The binder covers a surface of the transcription factor NusG from Thermoanaerobacterium that spans several strands, neighbouring loops and one side of a helix, mixing aromatic, aliphatic and charged side chains. The binder is a nanobody, and both chains are numbered sequentially, with no antibody scheme. All structures and binding outcomes here are computed, and none is measured in an assay.

Target sequence: MEKWYAVQTFTNQEEKVREKLIKLGIINVAIPTTTEIITKNGKEKIKTIKKYPNYVFFKAEMTAQNWHKIKNIQEVMWFTNVDAIPAPLTNEEVLRLQLEENLKRT

Starting nanobody: QVQLVESGGGLVQSGDSLRLSCTASGRTISNYFVGWYRQAPGKRRELVADITPNGNAFYADSVKGRFTISRDNTKDTVYLQMNSLKPEDTAVYYCNALNVFRSQSYWGKGTQVTVSS

Predicted structure:
């Protein structure tokens, strides 16, 4: 019954949101990354960057109670909406975002 | 509530370039993930390029280095620049806009790209 959900965070707060989700008992949390080749002082370096900045993805059994706790995380942004529980990502969307694959890496 | 219109498809020769556009109406898509998919006859629809709200782009291996996805949020438009086209790129190309908070996605009707040898 666990499904994937997304939250938006303030800039550079993704890891703090992961920590707080884990404290709520949500252990399957993905902050997808990719690699980038950058040049510094004429040398190429491999740098790990966030694939989806300002987004944290997590697998949970979502209830109204859990949603209220999650949306009250200080670093979680909530733009426009009331207390509506977000819809879970579909399997196709999970594959598009490679969430299960990224969870294995982390 | 969101309508997507693809344009820029056509018949071209191997080695040519095309630029596809995907324009949204009804609502802005600046905070949507936007992907270009293609579907050849008898094949599954495949994601070829994806772009995040912040402009980060990702590509299928089959098009990496030849295709470039970009977005102009002031025009609610996402582009796919397709260079060095090959006959195997022949397909209907669809754009998809995804709001991950709502698990809502919208599909365009597609635009045909045909690459002759």

Mutations are always in the binder. Each mutant is built on, and compared with, the current lead, initially the starting nanobody.

Does p.Gly35Asp/p.Leu98Ile confer improved recognition of the target?

Prediction: No, recognition worsens. In the lead, CDR1 Gly35 grazes the target's helical Arg96, while CDR3 Leu98 rests against target Glu93 and Arg96. Aspartate could in principle pair with arginine, but the mutant has no reliable pose. Added bulk at 35 or altered branching at 98 may be responsible.

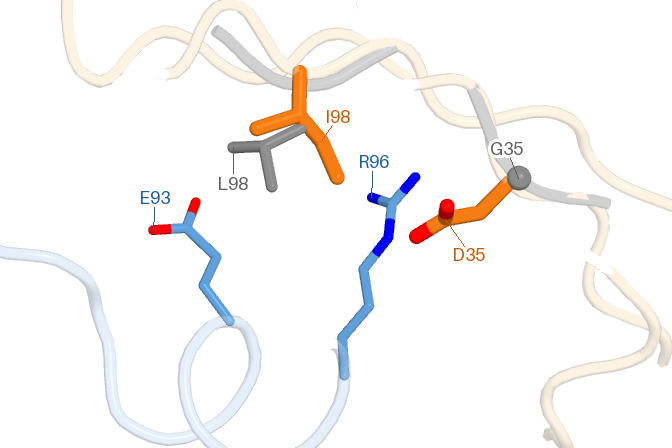
Mutations p.Gly35Asp/p.Leu98Ile on the earlier pose near target Glu93 and Arg96, with old side chains gray, new ones orange and target residues blue. Only one of the repeated predictions is pictured each time, with dashes for its possible hydrogen bonds; the text follows the consensus of the predictions, so the two can differ.

How does p.Gly35Ser/p.Asn56Asp/p.Phe101Gly alter recognition?

Prediction: Recognition worsens. CDR3 Phe101 lies across the target's strand residues Ala6, Val7, Gln8 and Tyr55, which glycine has no side chain to cover. That loss is a plausible cause, although Gly35 and CDR2 Asn56, both making only light contact, change too. No dependable pose emerges.

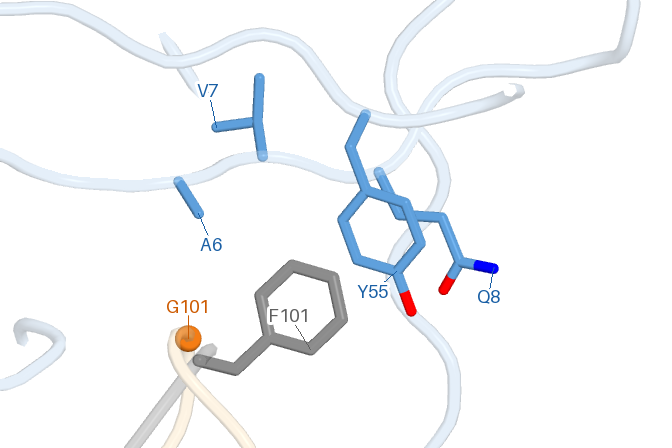
Mutation p.Phe101Gly on the earlier pose, with target Ala6, Val7, Gln8 and Tyr55.

Only mutants that improve binding fit the budget. Does p.Phe33Leu/p.Gly35Ser/p.Asn56Asp/p.Ser105Asp qualify?

Prediction: It doesn't; binding goes down. CDR1 Phe33 contacts target Tyr52, Tyr55 and Leu97, and CDR3 Ser105 brushes target Glu93, which might repel an aspartate. The mutant cannot be placed confidently. It also shares two mutations with the previous mutant, so blame cannot be assigned.

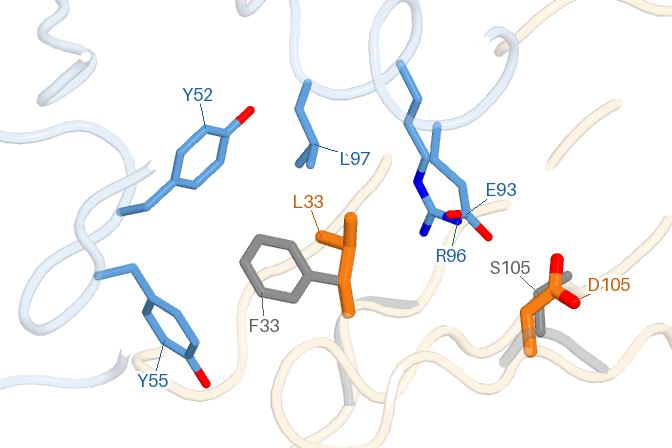
Mutations p.Phe33Leu/p.Ser105Asp on the earlier pose, with target Tyr52, Tyr55, Glu93 and Leu97.

True or false: would p.Phe58Asn/p.Val100Pro/p.Phe101Leu boost affinity?

Prediction: True, affinity goes up. CDR2 Asn58 keeps phenylalanine's contact with the target's loop residue Lys51 and adds a hydrogen bond to its backbone. Leu101 covers the same patch as Phe101. Of valine's target partners Ala6, Tyr55 and Leu89, Pro100 keeps only Tyr55, but its ring may stiffen CDR3.

Elsewhere, framework Tyr37 gains packing and a hydrogen bond with target Arg96, and binder Asp50 hydrogen-bonds to target Tyr52. The three mutations share the credit, and this mutant becomes the current lead.

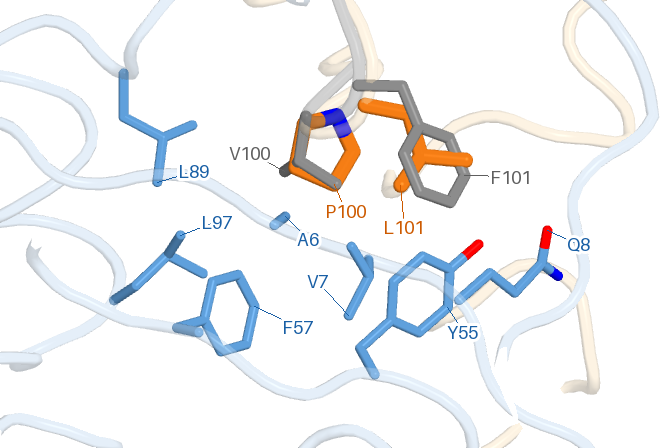
Mutations p.Val100Pro/p.Phe101Leu with target Ala6, Val7, Gln8, Tyr55 and Leu89.

Does p.Asn58Tyr/p.Leu98Tyr hurt or help binding?

Prediction: It hurts badly. Large rings replace Asn58, which bonds to the backbone of target Lys51, and Leu98, which lies against the target helix. No trustworthy pose results. Crowding at 98 is a reasonable suspect, since position 58 holds a ring in the starting design.

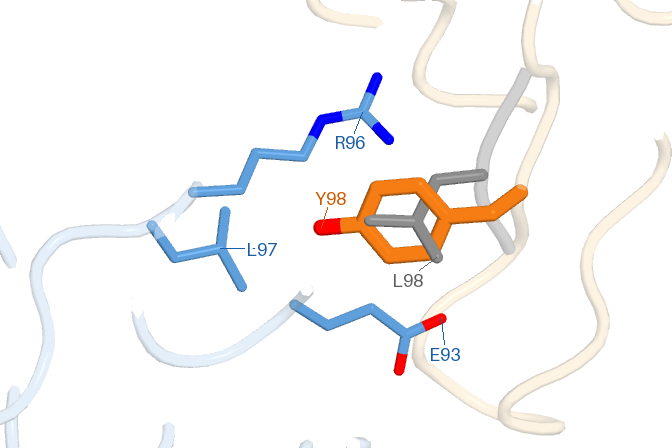
Mutation p.Leu98Tyr with target Glu93, Arg96 and Leu97.

Does p.Phe33Val/p.Gly35Ile/p.Asn58Asp/p.Gln104Asn improve recognition?

Prediction: No, recognition worsens sharply. Valine has less reach than Phe33 toward the target's tyrosines, and isoleucine adds bulk beside target Arg96. Position 58 turns acidic, while CDR3 Gln104, which only skims target Glu93, is shortened. Without a credible pose, these effects cannot be separated.

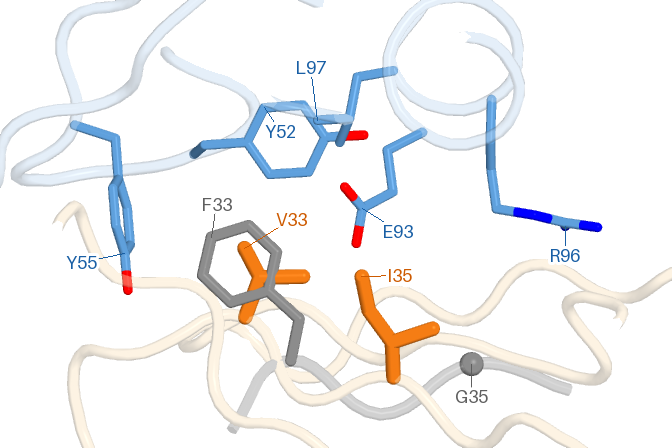
Mutations p.Phe33Val/p.Gly35Ile with target Tyr52, Tyr55, Arg96 and Leu97.

How does p.Phe33Met/p.Asn58Tyr change the way the binder recognises its target?

Prediction: Recognition becomes much worse. Flexible methionine replaces the ring that meets target Tyr52, Tyr55 and Leu97, and the asparagine bonded to target Lys51 goes. The pose is uncertain. Tyr58 has now appeared in two poorer mutants, though never alone.

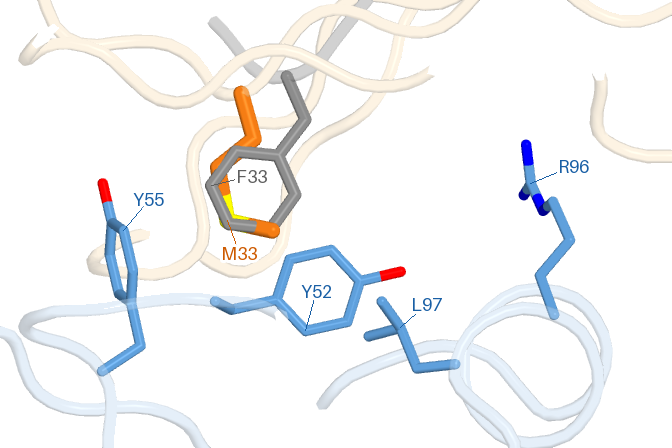
Mutation p.Phe33Met with target Tyr52, Tyr55, Arg96 and Leu97.

If only stronger binders are worth making, does p.Gly35Tyr/p.Asp50Glu/p.Asn56Gly/p.Pro100Phe qualify?

Prediction: It doesn't; binding falls steeply. CDR2 Asp50 forms a salt bridge with target Arg96, and the longer glutamate may misplace that charge. Glycine removes the side chain of Asn56, which in this lead bonds to the backbone of target Lys51. Rings at 35 and 100 could also crowd the interface. No firm pose is available to distinguish these possibilities.

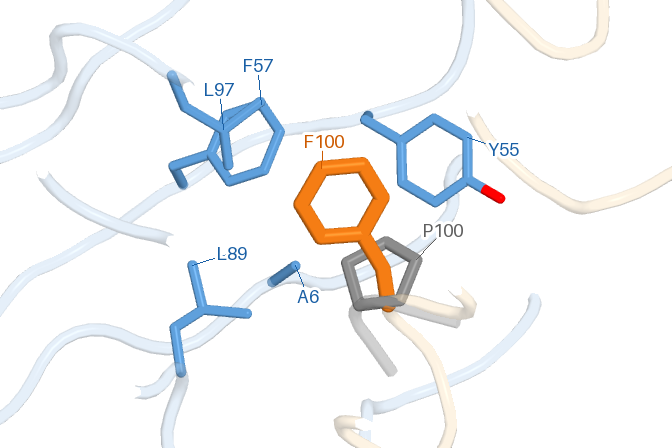
Mutation p.Pro100Phe with target Ala6, Tyr55, Phe57, Leu89 and Leu97.

Would p.Asn54Ser/p.Ser105Thr boost affinity, true or false?

Prediction: True, affinity rises greatly. Where Ser105 only brushes target Glu93, threonine hydrogen-bonds to it and packs against it, perhaps helped by its extra methyl group. In CDR2, Asn54 grazes the target's own Asn54, whereas serine makes no stable contact.

Binder Asp50 gains packing against target Arg96, while Tyr37 loses its hydrogen bond there. These modest changes do not fully explain so large a gain. Both mutations carry forward into the current lead.

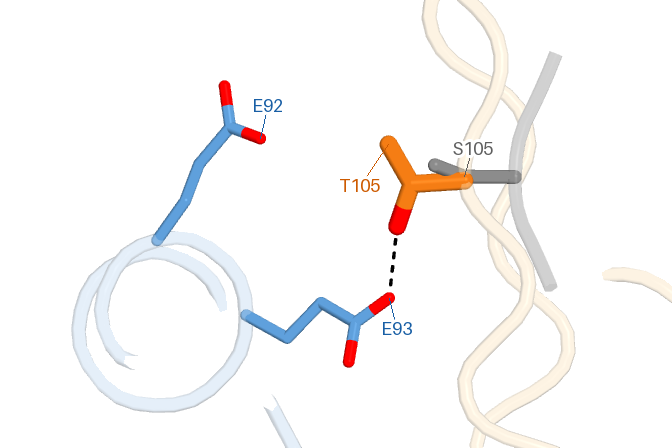
Mutation p.Ser105Thr with target Glu92 and Glu93.

Is binding helped or hurt by p.Pro53Ile/p.Asn58Ser/p.Leu98Gln/p.Ser103Met?

Prediction: It is severely hurt. CDR3 Ser103 hydrogen-bonds to target Glu93 and the backbone of target Pro88, a role methionine is poorly equipped for. Glutamine puts a polar group into Leu98's contact with the helix. Either could matter, as could the two CDR2 mutations, and the mutant lacks a convincing pose.

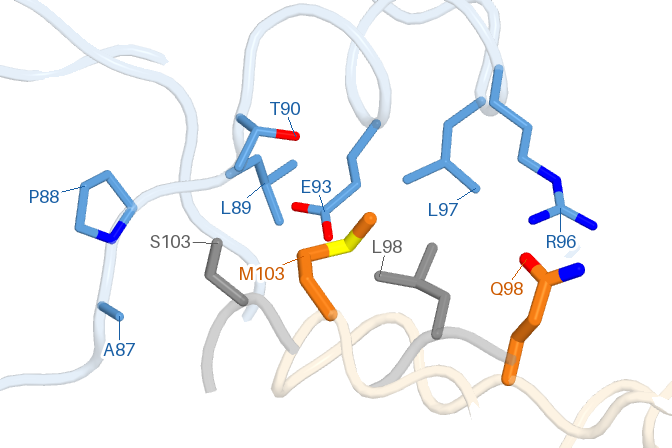
Mutations p.Leu98Gln/p.Ser103Met with target Pro88, Glu93, Arg96 and Leu97.

Does p.Asn31Met/p.Phe33Leu/p.Asn56Tyr/p.Asn58Ile confer improved recognition?

Prediction: Yes, recognition improves. CDR1 Asn31 has no lasting contact, but the longer methionine reaches target Gln8 and Tyr55, and its backbone bonds to Tyr55. Leu33 leaves the target's tyrosines and settles against Arg96 and Leu97. Tyr56 lies against target Thr34 and Lys51, while Ile58 only grazes target Gln98.

Positions 56 and 58 both lose their hydrogen bonds to the backbone of target Lys51, but binder Thr52 gains one, and binder Pro53 now meets target Tyr52. The bonds from Asp50 to target Tyr52 and from Thr105 to target Glu93 disappear. Broader packing may outweigh the losses. All four mutations enter the current lead, including Leu33, earlier part of a poorer mutant.

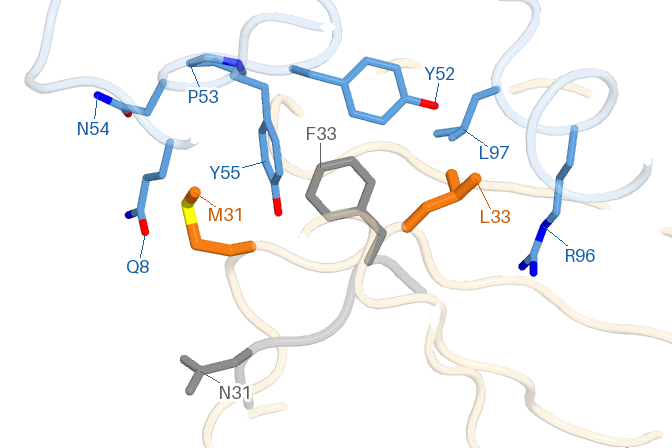
Mutations p.Asn31Met/p.Phe33Leu with target Gln8, Tyr52, Tyr55, Arg96 and Leu97.

What does p.Leu33Phe/p.Pro100Ile do to recognition?

Prediction: Recognition worsens greatly. Pro100 now nestles against target Tyr55, Phe57 and Leu97, and isoleucine gives up its backbone constraint. Phenylalanine serves at 33 in earlier leads but may no longer fit the rearranged interface. No reliable pose is found.

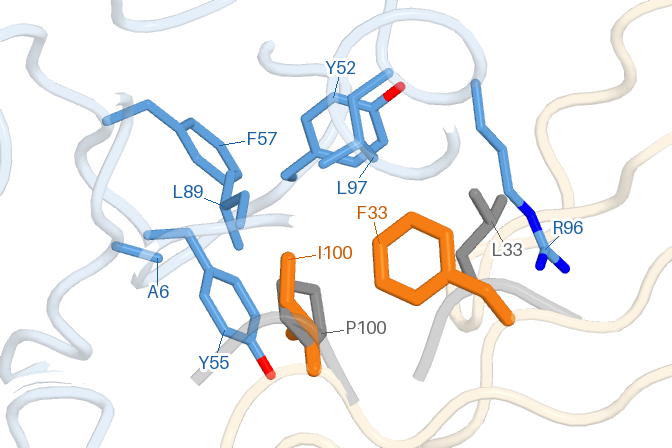
Mutations p.Leu33Phe/p.Pro100Ile with target Tyr55, Phe57, Arg96 and Leu97.

With funds only for better binders, does p.Asp50Phe/p.Tyr56Ser qualify?

Prediction: It doesn't; binding drops sharply. Phenylalanine cannot keep Asp50's salt bridge with target Arg96, and serine offers little of Tyr56's surface to target Thr34 and Lys51. Both losses probably matter, although the mutant's placement is unresolved.

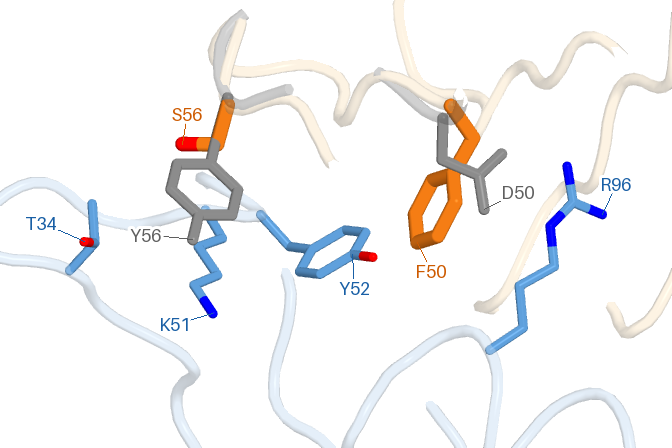
Mutations p.Asp50Phe/p.Tyr56Ser on the earlier pose, with target Thr34, Lys51, Tyr52 and Arg96.

True or false: does p.Pro100Ile/p.Ser103Gly raise affinity?

Prediction: False; affinity falls a long way. Ile100 keeps target Tyr55 and Phe57 and trades Leu97 for Tyr52. Gly103 loses serine's hydrogen bonds to target Pro88 and Glu93. Farther off, Met31 leaves target Gln8, and Ser54 loses a bond it makes in this lead to the backbone of target Lys50. A looser CDR3 may unsettle the other loops.

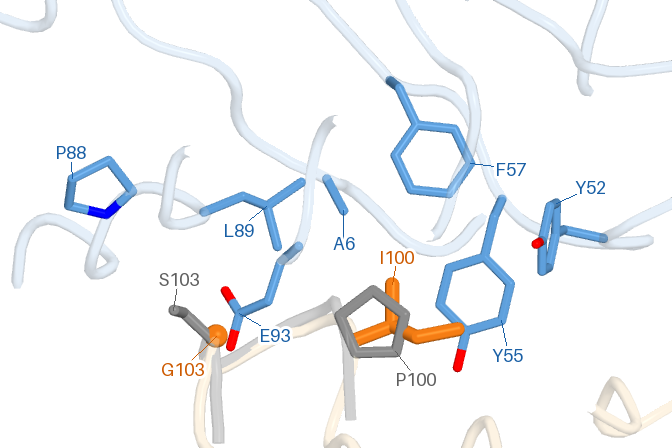
Mutations p.Pro100Ile/p.Ser103Gly with target Tyr52, Tyr55, Phe57, Pro88 and Glu93.

Does p.Pro100Ser/p.Leu101Phe help or hurt binding?

Prediction: It hurts greatly. Serine replaces proline's nonpolar contact with a small polar group, and no secure pose remains. Phe101 covers the same strand patch as leucine in the starting design, which makes position 100 the likelier cause, though this is not isolated.

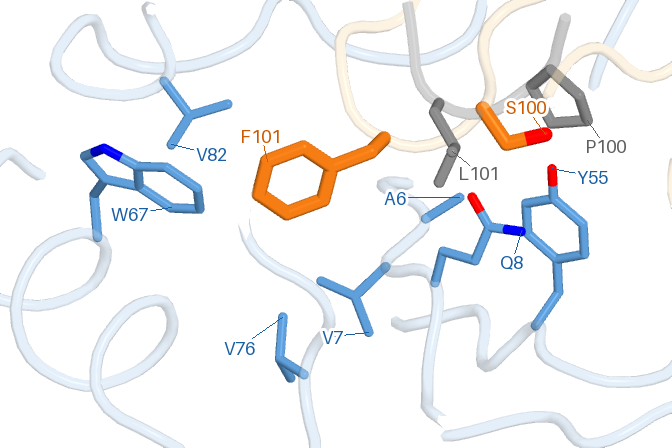
Mutations p.Pro100Ser/p.Leu101Phe with target Ala6, Val7, Gln8 and Tyr55.

Is the target better recognised with p.Tyr32Asn/p.Leu98Arg?

Prediction: No, recognition is far poorer. Leu98 lies against target Glu93 and Leu97. Arginine might pair with the glutamate, but it also brings positive charge near target Arg96. CDR1 Tyr32 has no steady target contact, so any effect there is probably indirect. The pose is undetermined.

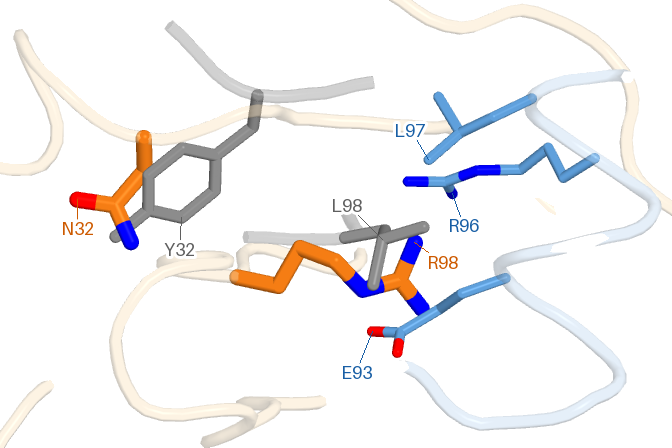
Mutations p.Tyr32Asn/p.Leu98Arg with target Glu93, Arg96 and Leu97.

How does p.Leu33Phe/p.Leu98Tyr/p.Pro100His alter recognition?

Prediction: Recognition deteriorates sharply. All three original residues contact target Leu97, and each gives way to a larger aromatic side chain. Overcrowding is a natural inference, but there is no dependable pose to confirm it.

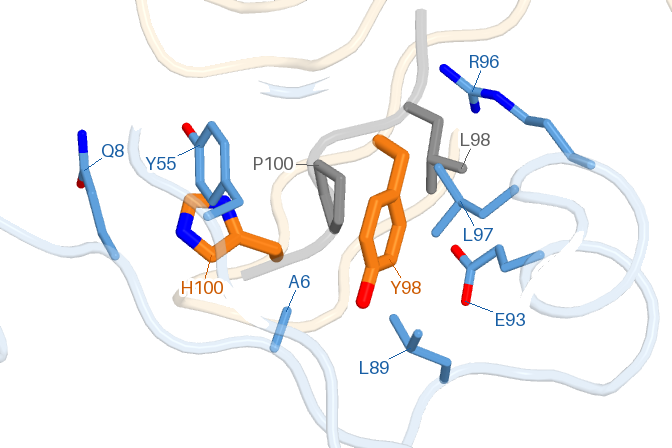
Mutations p.Leu98Tyr/p.Pro100His with target Tyr55, Glu93, Arg96 and Leu97.

On a budget reserved for improved binding, does p.Ser54Val/p.Leu101Tyr qualify?

Prediction: It doesn't; binding is much weaker. Ser54 hydrogen-bonds to the backbone of target Lys50 and Lys51, whereas valine, lacking a hydroxyl, only rests on target Pro53. Tyr101 keeps target Val7 and reaches Phe79 but abandons Ala6, Gln8 and Tyr55. Met31 also loses its packing against target Gln8 and Tyr55, suggesting a wider shift that new contacts elsewhere do not offset.

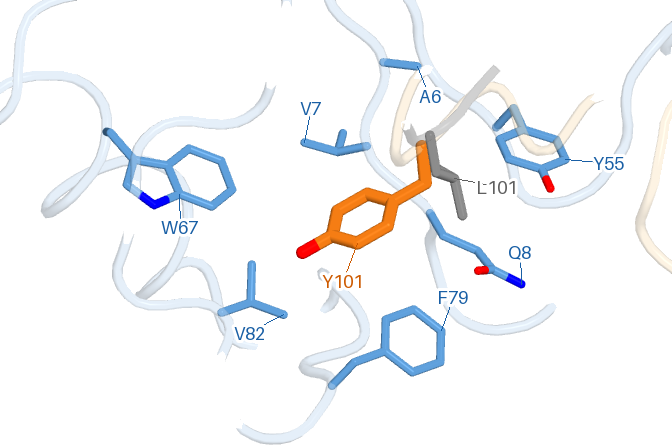
Mutation p.Leu101Tyr with target Ala6, Val7, Gln8, Tyr55 and Phe79.

The best design overall is the current lead, carrying p.Asn31Met/p.Phe33Leu/p.Asn54Ser/p.Asn56Tyr/p.Phe58Ile/p.Val100Pro/p.Phe101Leu/p.Ser105Thr. It is predicted to bind far better than the start, with a confidently modelled interface.

Final nanobody: QVQLVESGGGLVQSGDSLRLSCTASGRTISMYLVGWYRQAPGKRRELVADITPSGYAIYADSVKGRFTISRDNTKDTVYLQMNSLKPEDTAVYYCNALNPLRSQTYWGKGTQVTVSS

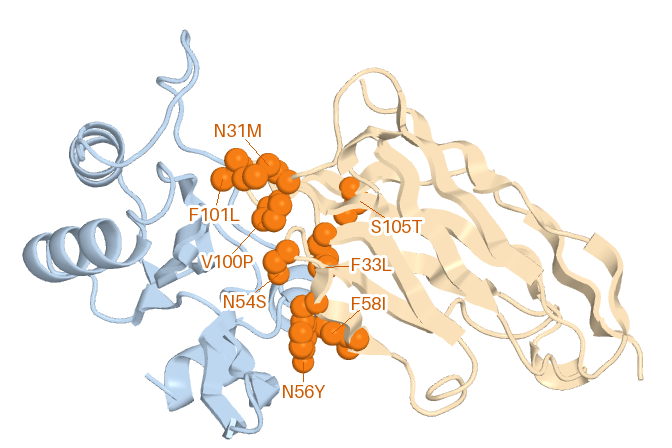
The final complex, with the target pale blue, the binder pale orange and side chains that differ from the start as orange spheres.

The predictions favor nonpolar side chains over the target's strands and helix: Met31 and Leu101 around target Gln8 and Tyr55, Pro100 against target Tyr55 and Phe57, and Leu33 and Leu98 beside target Leu97. They also favor short polar anchors, with binder Asp50 and Asn96 holding target Arg96, Ser103 bonding to target Pro88 and Glu93, and Thr52 and Ser54 engaging the backbone around target Lys51. Tyr56 adds a broad contact beside that lysine, and Thr105 is retained although its hydrogen bond does not persist.

They disfavor replacing Gly35, Asp50, Leu98, Pro100 or Ser103, and putting glycine or tyrosine at 101. Because every mutant combines several mutations, these preferences describe combinations, and a residue's value can depend on its neighbours.